Tuning a nanobody against a hydrogenase maturation protease

The nanobody in this tutorial covers a surface of helices and neighbouring loops on a hydrogenase maturation protease from a Saprospiraceae bacterium. Hydrophobic and charged side chains lie side by side there.

Target sequence: MSDILLIGIGNISRGDDGIGWLFADEMELYFGQSVTVQKEFQLVVEDALKITEYDTVIFVDASENKLENGFEFRKVEAPHVIKTEFTSHAQTPENIIFLASDLFQNKNDAYLMEISGQDWELGEDLSEYGRQNLHHAMMFLKKWLVENMNLQLSAISESG

Starting nanobody: DVQLVESGGGLVQAGGSLRVSCAASGRFLSSLDTGWFRQAPGKEREFVAAISWNGDSTYYADSVKGRFTISRDSAKNTVYLQMNSLKPEDTAVYYCAAVLFLYPEYLPRPNGWAYWGQGTQVTVSS

This is the structural model for those sequences.
């Protein structure tokens, strides 16, 4: 049985920076019986231990970059050289994977979903651009999980 | 955190009209697709109507089409269900529901909706 952790990252009070959390909520709706979902303001070094409990980790974050299709989904590899400062402050997904490998011999698969936003001001709503990109990314990941992880949609495949 | 509060239920005679409201509070309110379900005693919760976040798309169960109208007031973060030509079989608790992305093929499935209100009773006397 493959254990999957999805981590939505961002600040829900800053417009499109809330994309990761909204993504996580929607994923819990569709895959909550098969995917463990967590929401974080930012990744911290302590996450390196947490991810060792899972076979697959998916990080979801908003991007300031205008990605070609509004999002990008890629495998995360440990960096050859650590590029983080020695702080407990925000970490990249690559650094978390490196720390998990270095400290705990972690060998799970990790992926990053980056979703383009354009509005980062104080506020609780998504821009139309950010919402559309979130939707396209969600459609992609739902298909990817069904095809690559043999998962069933929880909300759609209700057995009760 | 999203909270939905229904209001406007009550007792009405058959053939009458009633409007129920769903007021939303919390985060991302203008990004949510919203809908109405109802549950009569001893029956399953059933889909009634839905409206997209921007108001461009509306959906209705066959049993209410032509009699019920869903609308939204984005400034008030409120969705309305205008129920005309009411019948005794419309008697139910009406629940507001919301989700970030509504897929039409999943409209009738309560588990496809992330947020739920507490419900408001509508009773149609013969």
């Amino acid at each position: 049985m493959s254990d999957i952790l999805l981590i939505g990252i961002g600040n829900i009070s800053r417009g499109d920076d809330g994309i990761g959390w909204l993504f996580a909520d929607e994923m819990e709706l569709y895959f909550g019986q098969s995917v463990t979902v967590q929401k974080e303001f930012q990744l911290v070094v302590e996450d390196a231990l947490k991810i060792t409990e899972y076979d697959t980790v998916i990080f979801v974050d908003a991007s300031e970059n205008k990605l070609e299709n509004g999002f990008e989904f890629r495998k995360v590899e440990a960096p050859h050289v650590i590029k983080t400062e020695f702080t407990s402050h925000a970490q990249t997904p690559e650094n978390i994977i490196f720390l998990a490998s270095d400290l705990f011999q972690n060998k799970n698969d990790a992926y990053l979903m980056e979703i383009s936003g354009q509005d980062w001001e104080l506020g609780e709503d998504l821009s139309e651009y950010g919402r559309q990109n979130l939707h396209h990314a969600m459609m992609f990941l739902k298909k990817w999980l069904v095809e690559n992880m043999n998962l069933q949609l929880s909300a759609i495949s209700e057995s009760g | 955190d999203v909270q939905l509060v229904e209001s406007g239920g009550g007792l009405v005679q058959a053939g009458g009209s009633l409007r129920v409201s769903c007021a939303a509070s919390g985060r991302f309110l203008s990004s949510l697709d919203t809908g109405w379900f109802r549950q009569a005693p001893g029956k399953e919760r059933e889909f009634v109507a839905a409206i997209s976040w921007n108001g461009d798309s509306t959906y209705y169960a066959d049993s209410v089409k032509g009699r019920f109208t869903i609308s939204r007031d984005s400034a008030k973060n409120t969705v309305y269900l205008q129920m005309n030509s009411l019948k005794p079989e419309d008697t139910a608790v009406y629940y507001c529901a919301a989700v970030l992305f509504l897929y039409p093929e999943y409209l009738p499935r309560p588990n496809g909706w992330a947020y739920w209100g507490q419900g408001t009773q509508v009773t149609v006397s013969s």

Numbering runs sequentially along each chain and follows no antibody scheme. At the start, the binder's CDR1 loop lies against target residues I12, L22 and E124 to L126. CDR2 meets target E128, CDR3 stretches from target E26 and L134 to I156, and all three loops touch target R131.

Every structure and outcome here is computed by a prediction model, and none is measured in a laboratory. Each variant is built on and compared with the baseline, the best design so far.

1. What happens with L to M at position 100 and F to L at position 101? Result: Predicted affinity decreases sharply. In the baseline, these CDR3 residues cover target L22, E26, R131, L134 and H135. Both replacements stay hydrophobic, which suggests that shape matters too, but the variant cannot be placed reliably and neither change can be singled out.

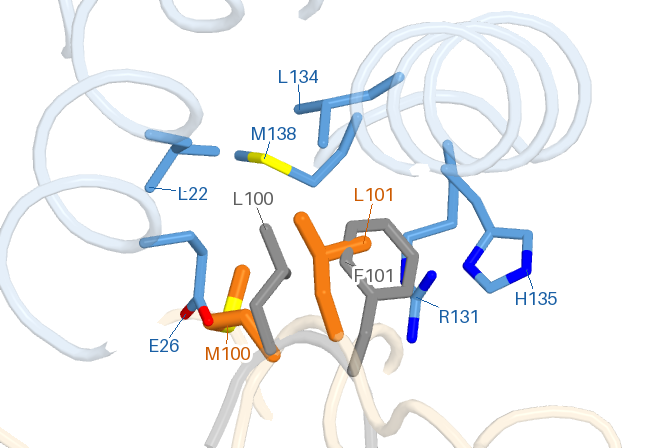
L to M at position 100 and F to L at position 101 near target L22, L134 and H135, with old side chains gray, new ones orange and target residues blue. In every panel, a dashed line is a polar contact in that particular model; the text counts only contacts that most of the models share.

2. How does the binder fare with L to R at position 100 and Y to M at position 106? Result: It scores far below the baseline. Binder L100 sits against target L22 and L134, and binder Y106 against target I156. A charge between those leucines may be costly, though there is no dependable pose to check.

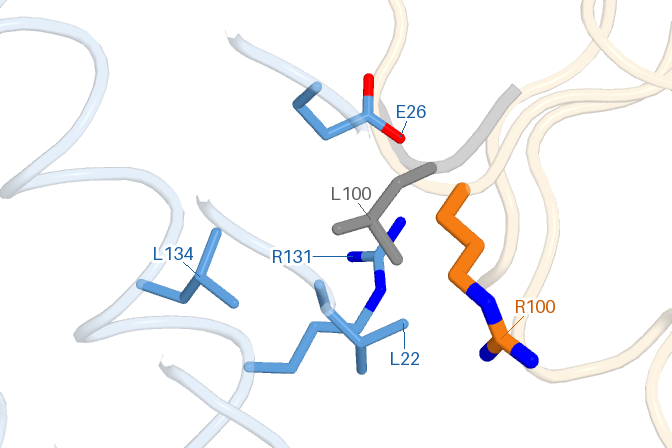
L to R at position 100, with target L22, E26, R131 and L134.

3. What does V to N at position 99 do? Result: The variant comes out behind in the prediction. Binder V99 only grazes target E26 and L29, and the variant's placement is uncertain, so contacts explain little. Valine may help to shape CDR3.

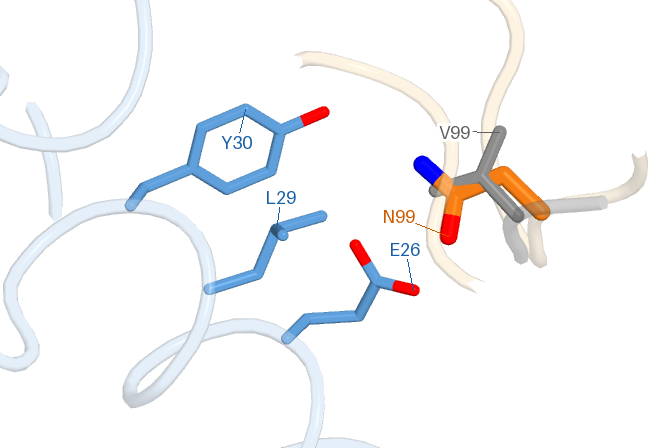
V to N at position 99, with target E26, L29 and Y30.

4. What follows from F to W at position 28 and V to A at position 99? Result: This is expected to be a much weaker binder. In CDR1, F28 nestles among target I12, G18, L22 and E124 to L126. The larger ring may fit poorly, or alanine may give CDR3 less support; the model settles on no clear arrangement.

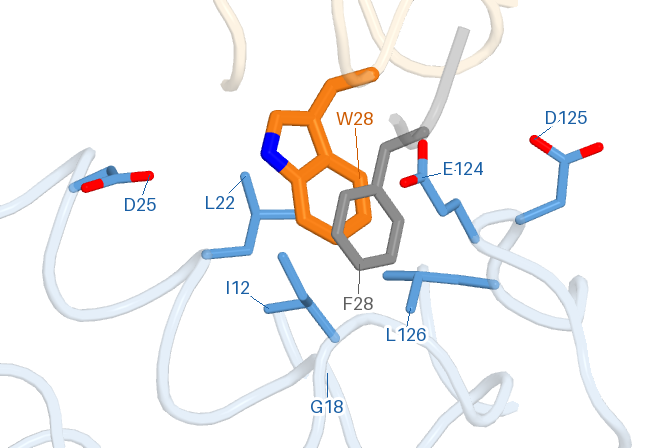
F to W at position 28, with target I12, G18, L22 and E124 to L126.

5. What about F to Y at position 101 with R to V at position 109? Result: Predicted affinity decreases. Binder F101 rests on target R131, L134 and H135, while binder R109 hydrogen-bonds to the backbone of target I156. Tyrosine adds a hydroxyl to accommodate and valine's side chain cannot hydrogen-bond, but without a reliable pose either explanation is tentative.

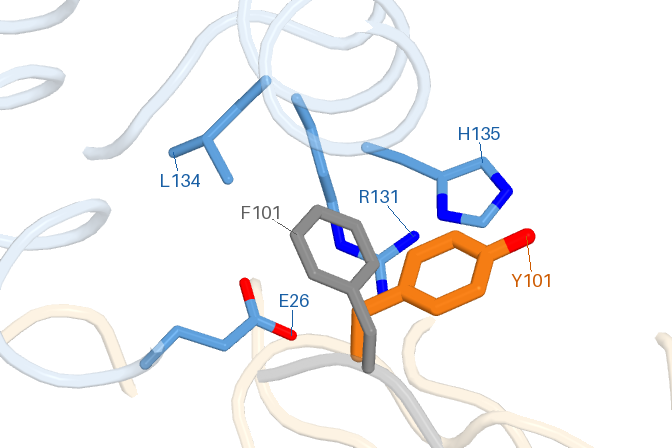
F to Y at position 101, with target E26, R131, L134 and H135.

6. How does S to I at position 30 compare? Result: It scores above the baseline and is carried forward. This CDR1 position trades hydrogen bonds to target D125 for packing against target L22, D125 and L126, and binder S31 takes over the bonding to D125. The added hydrophobic contact seems to outweigh losses nearby, including binder F28's backbone bond to target E124.

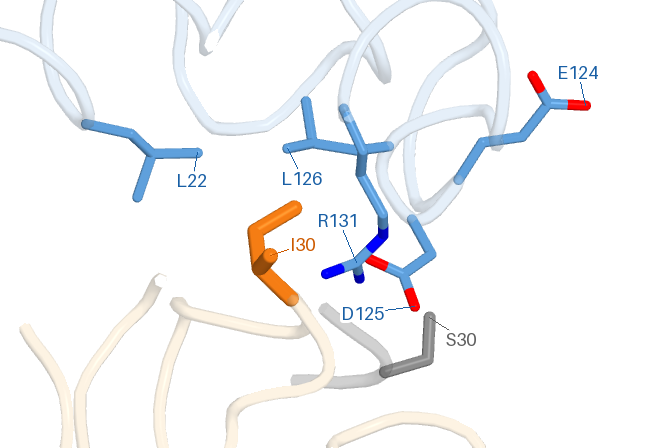
S to I at position 30, with target L22, D125 and L126 and the old binder laid onto the new pose.

7. What comes of F to Y at position 28 and L to I at position 102? Result: Predicted affinity increases, and both replacements join the baseline. The binder's ring at 28 stays on target I12 and exchanges target L22 for S13, a polar neighbour that may suit tyrosine. Binder position 102 has no consistent target contact before or after, though it could contribute through loop shape.

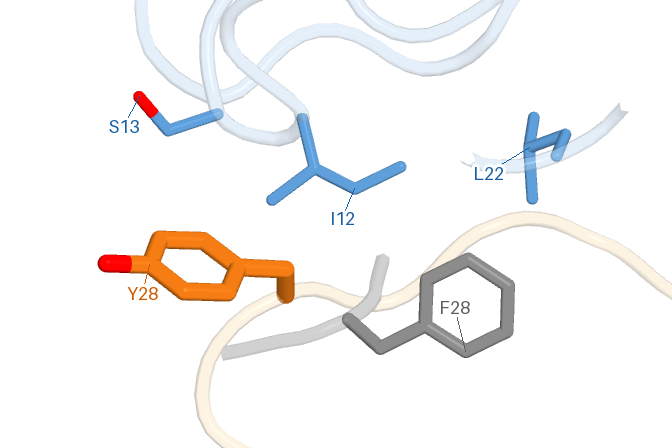
F to Y at position 28, with target I12, S13 and L22.

8. Where do Y to F at position 106 and Y to L at position 115 leave the design? Result: It comes out far behind in the prediction. In the baseline, binder Y106 lies against target Y30 and I156, and binder Y115 hydrogen-bonds to target D25. Both hydroxyls disappear, and losing that bond may matter, but the variant has no trustworthy pose.

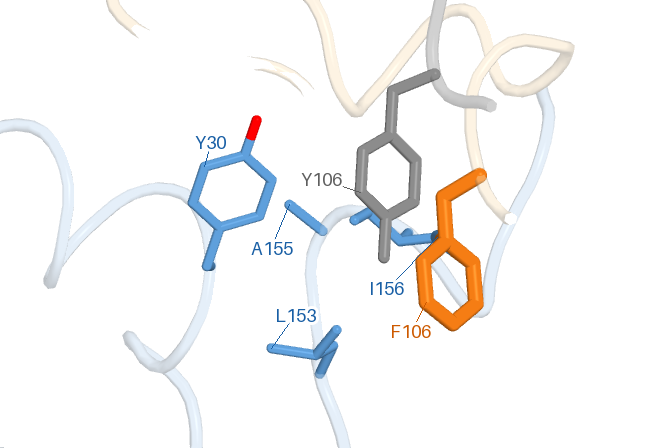
Y to F at position 106, with target Y30, L153, A155 and I156.

9. What if L to R at position 100 is paired with R to W at position 109? Result: Predicted affinity decreases steeply. Binder R100 still touches target L22 but lacks leucine's packing on target E26 and L134, and binder S31 loses its bonds to target D125. New contacts, including binder W109 on target I156, apparently fail to compensate.

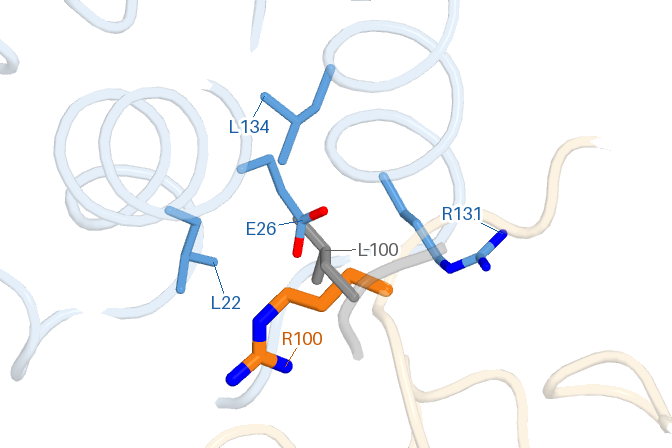
L to R at position 100, among target L22, E26, R131 and L134.

10. What is the effect of Y to S at position 28? Result: The variant scores far below the baseline. Serine loses the ring's contacts with target I12 and S13 and merely brushes target D125. Binder I30 also leaves target L22. Despite gains around target R131, this single replacement suggests that CDR1 needs a substantial side chain here.

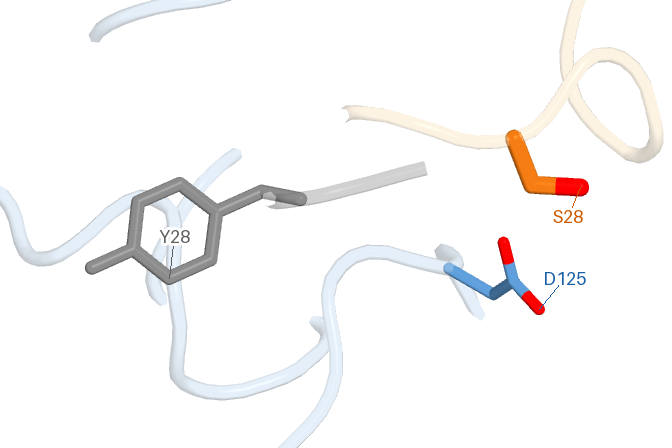
Y to S at position 28, with target D125 and the old binder laid onto the new pose.

11. What happens with F to V at position 101 and Y to L at position 106? Result: The variant is expected to be a stronger binder and becomes the baseline. The pose shifts. Binder V101 keeps target L134, exchanges H135 for M138, and makes backbone hydrogen bonds to target E26 and Y30. Binder L106 adds target L153 and A155 to the existing Y30 and I156 contacts. Smaller aliphatic side chains may let CDR3 settle more closely, though the credit belongs to the pair.

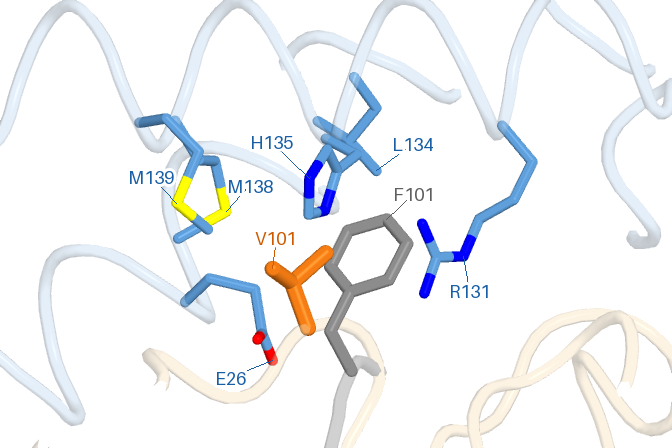
F to V at position 101, with target E26, L134, H135 and M138.

12. How do V to M at position 101 and L to F at position 106 fare? Result: Predicted affinity decreases greatly. Binder M101 touches target H135 instead of L134 and loses the backbone bond to target Y30, while binder F106 misses target I156. Both are larger than the residues they replace, which hints at limited room.

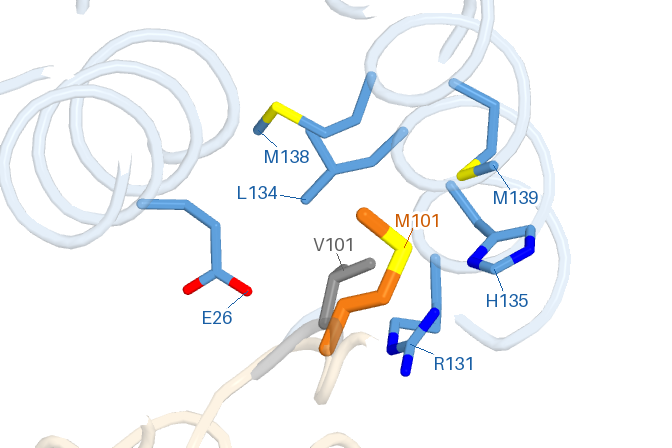
V to M at position 101, with target E26, L134, H135 and M138.

13. What about D to T at position 33 with Y to N at position 103? Result: The pair falls far behind in the prediction. In the baseline, binder D33 forms a salt bridge with target R131, and binder Y103 contacts target Y30, M138, M139, K142 and L153. Removing both the charge and the broad ring plausibly costs two anchors, and no convincing pose emerges.

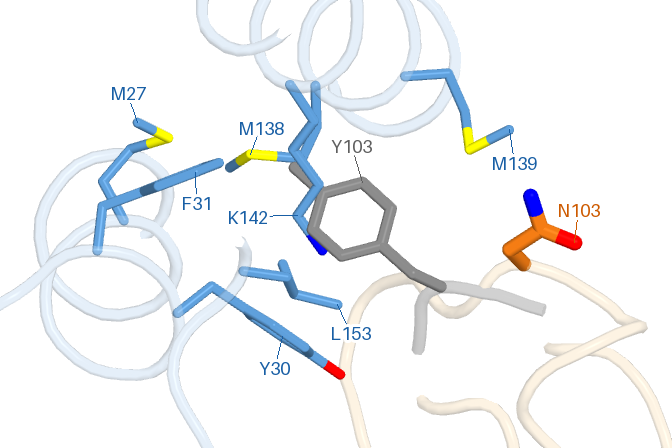
Y to N at position 103, with target Y30, M138, M139, K142 and L153.

14. What follows from I to L at position 102 and G to L at position 112? Result: This variant scores well below the baseline. Binder position 102 stays at the margin, while 112 exchanges a backbone hydrogen bond to target Y30 for packing against it. Other CDR3 contacts with target M138, L153 and A155 vanish, perhaps because added bulk displaces the loop.

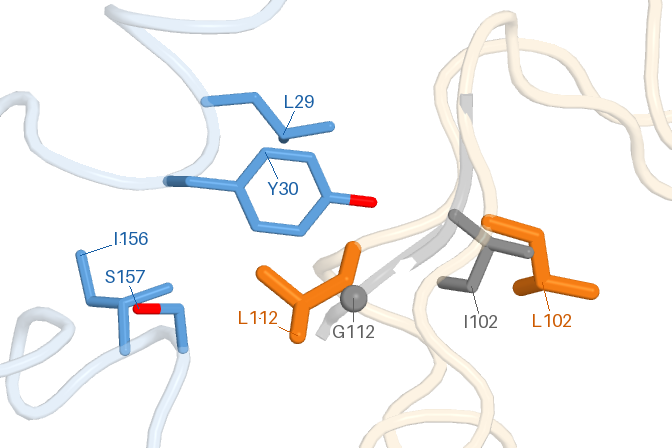
I to L at position 102 and G to L at position 112, with target L29, Y30 and I156.

15. What does W to Y at position 53 do? Result: A weaker binder is expected. In CDR2, tryptophan spans target E128 and R131, whereas tyrosine reaches only R131. Elsewhere, binder V101 gains target H135 and binder R109 loses target I156. The broader ring probably covers the two long, charged side chains better.

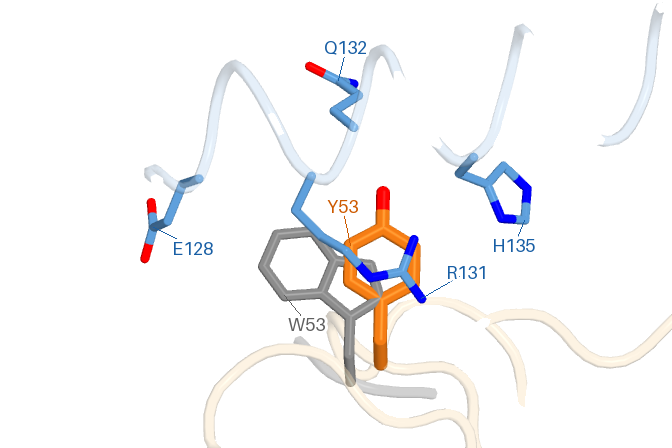
W to Y at position 53, with target E128, R131, Q132 and H135.

16. How do S to T at position 31 and R to G at position 109 compare? Result: Predicted affinity decreases sharply. Binder S31 lies against target R131, where an extra methyl group might crowd, and glycine removes the binder side chain resting on target I156. The variant's placement is too uncertain to tell which matters.

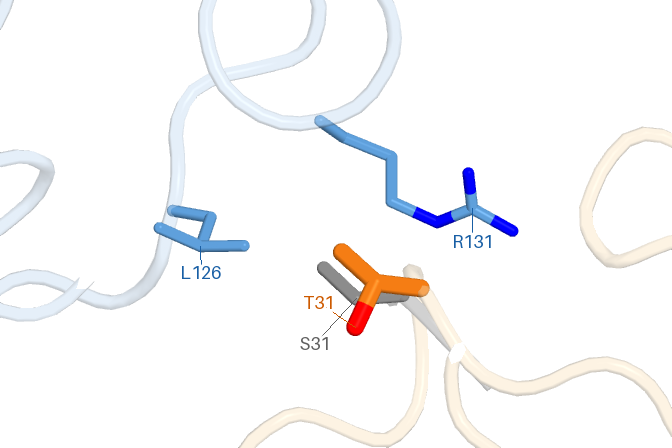
S to T at position 31, with target L126 and R131.

17. What comes of L to P at position 100 and R to S at position 109? Result: The design scores far below the baseline. Binder L100 makes a backbone hydrogen bond to target R131, and proline's rigid ring could distort that stretch. Serine may also be too short to reach target I156. No reliable pose supports either inference.

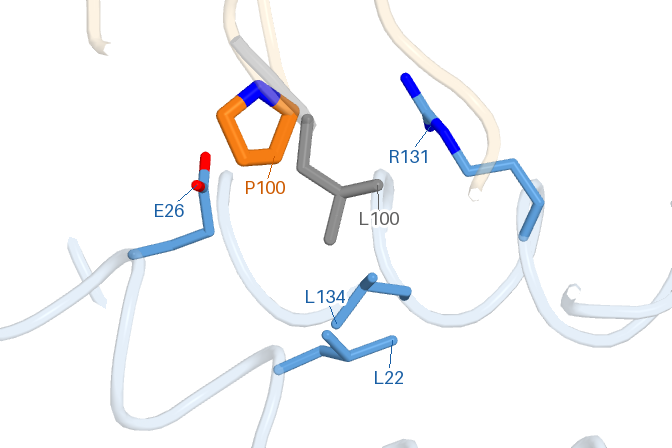
L to P at position 100, with target L22, E26, R131 and L134 and the variant laid onto the earlier design's pose.

18. What if V to D at position 101 accompanies R to T at position 109? Result: The variant comes out far behind in the prediction. Binder D101 gives up packing on target L134 and M138 and brings a negative charge near target E26, which probably repels it. The pose shifts, binder D33 loses its salt bridge to target R131, and binder T109 makes no lasting contact.

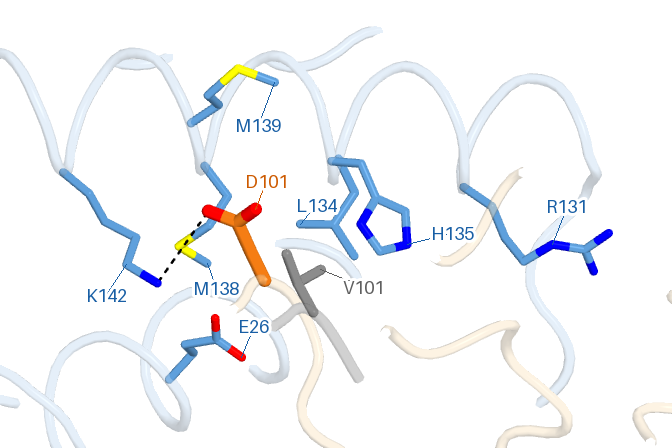
V to D at position 101, with target E26, L134, M138 and K142.

The best design overall is variant 11, which has a confidently modelled interface and scores far above the start. It carries F to Y at position 28, S to I at position 30, F to V at position 101, L to I at position 102 and Y to L at position 106.

Final nanobody: DVQLVESGGGLVQAGGSLRVSCAASGRYLISLDTGWFRQAPGKEREFVAAISWNGDSTYYADSVKGRFTISRDSAKNTVYLQMNSLKPEDTAVYYCAAVLVIYPELLPRPNGWAYWGQGTQVTVSS

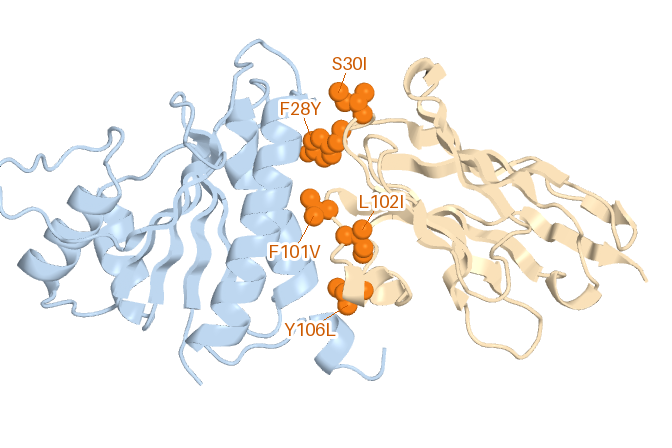
The whole final complex, with the target pale blue, the binder pale orange and side chains that differ from the start as orange spheres.

For this target, the predictions favor a CDR3 with closely fitting hydrophobic side chains. Binder L100 covers target L22 and L134, binder V101 meets target L134 and M138, and binder L106 lies among target Y30, L153 and I156. The ring of binder Y103 spans target Y30, M138 and M139. In CDR1, they favor a tyrosine-sized ring at 28 and isoleucine over serine at 30. Around target R131, the favored design keeps the binder's small S31, acidic D33 and broad W53.

Single replacements argue against serine at binder position 28, asparagine at 99 and tyrosine at 53. With less certainty, because the changes come in pairs, the predictions also disfavor charge or proline at 100, an acid at 101, added bulk at 101, 106 or 112, and removal of the charge at 33 or the ring at 103.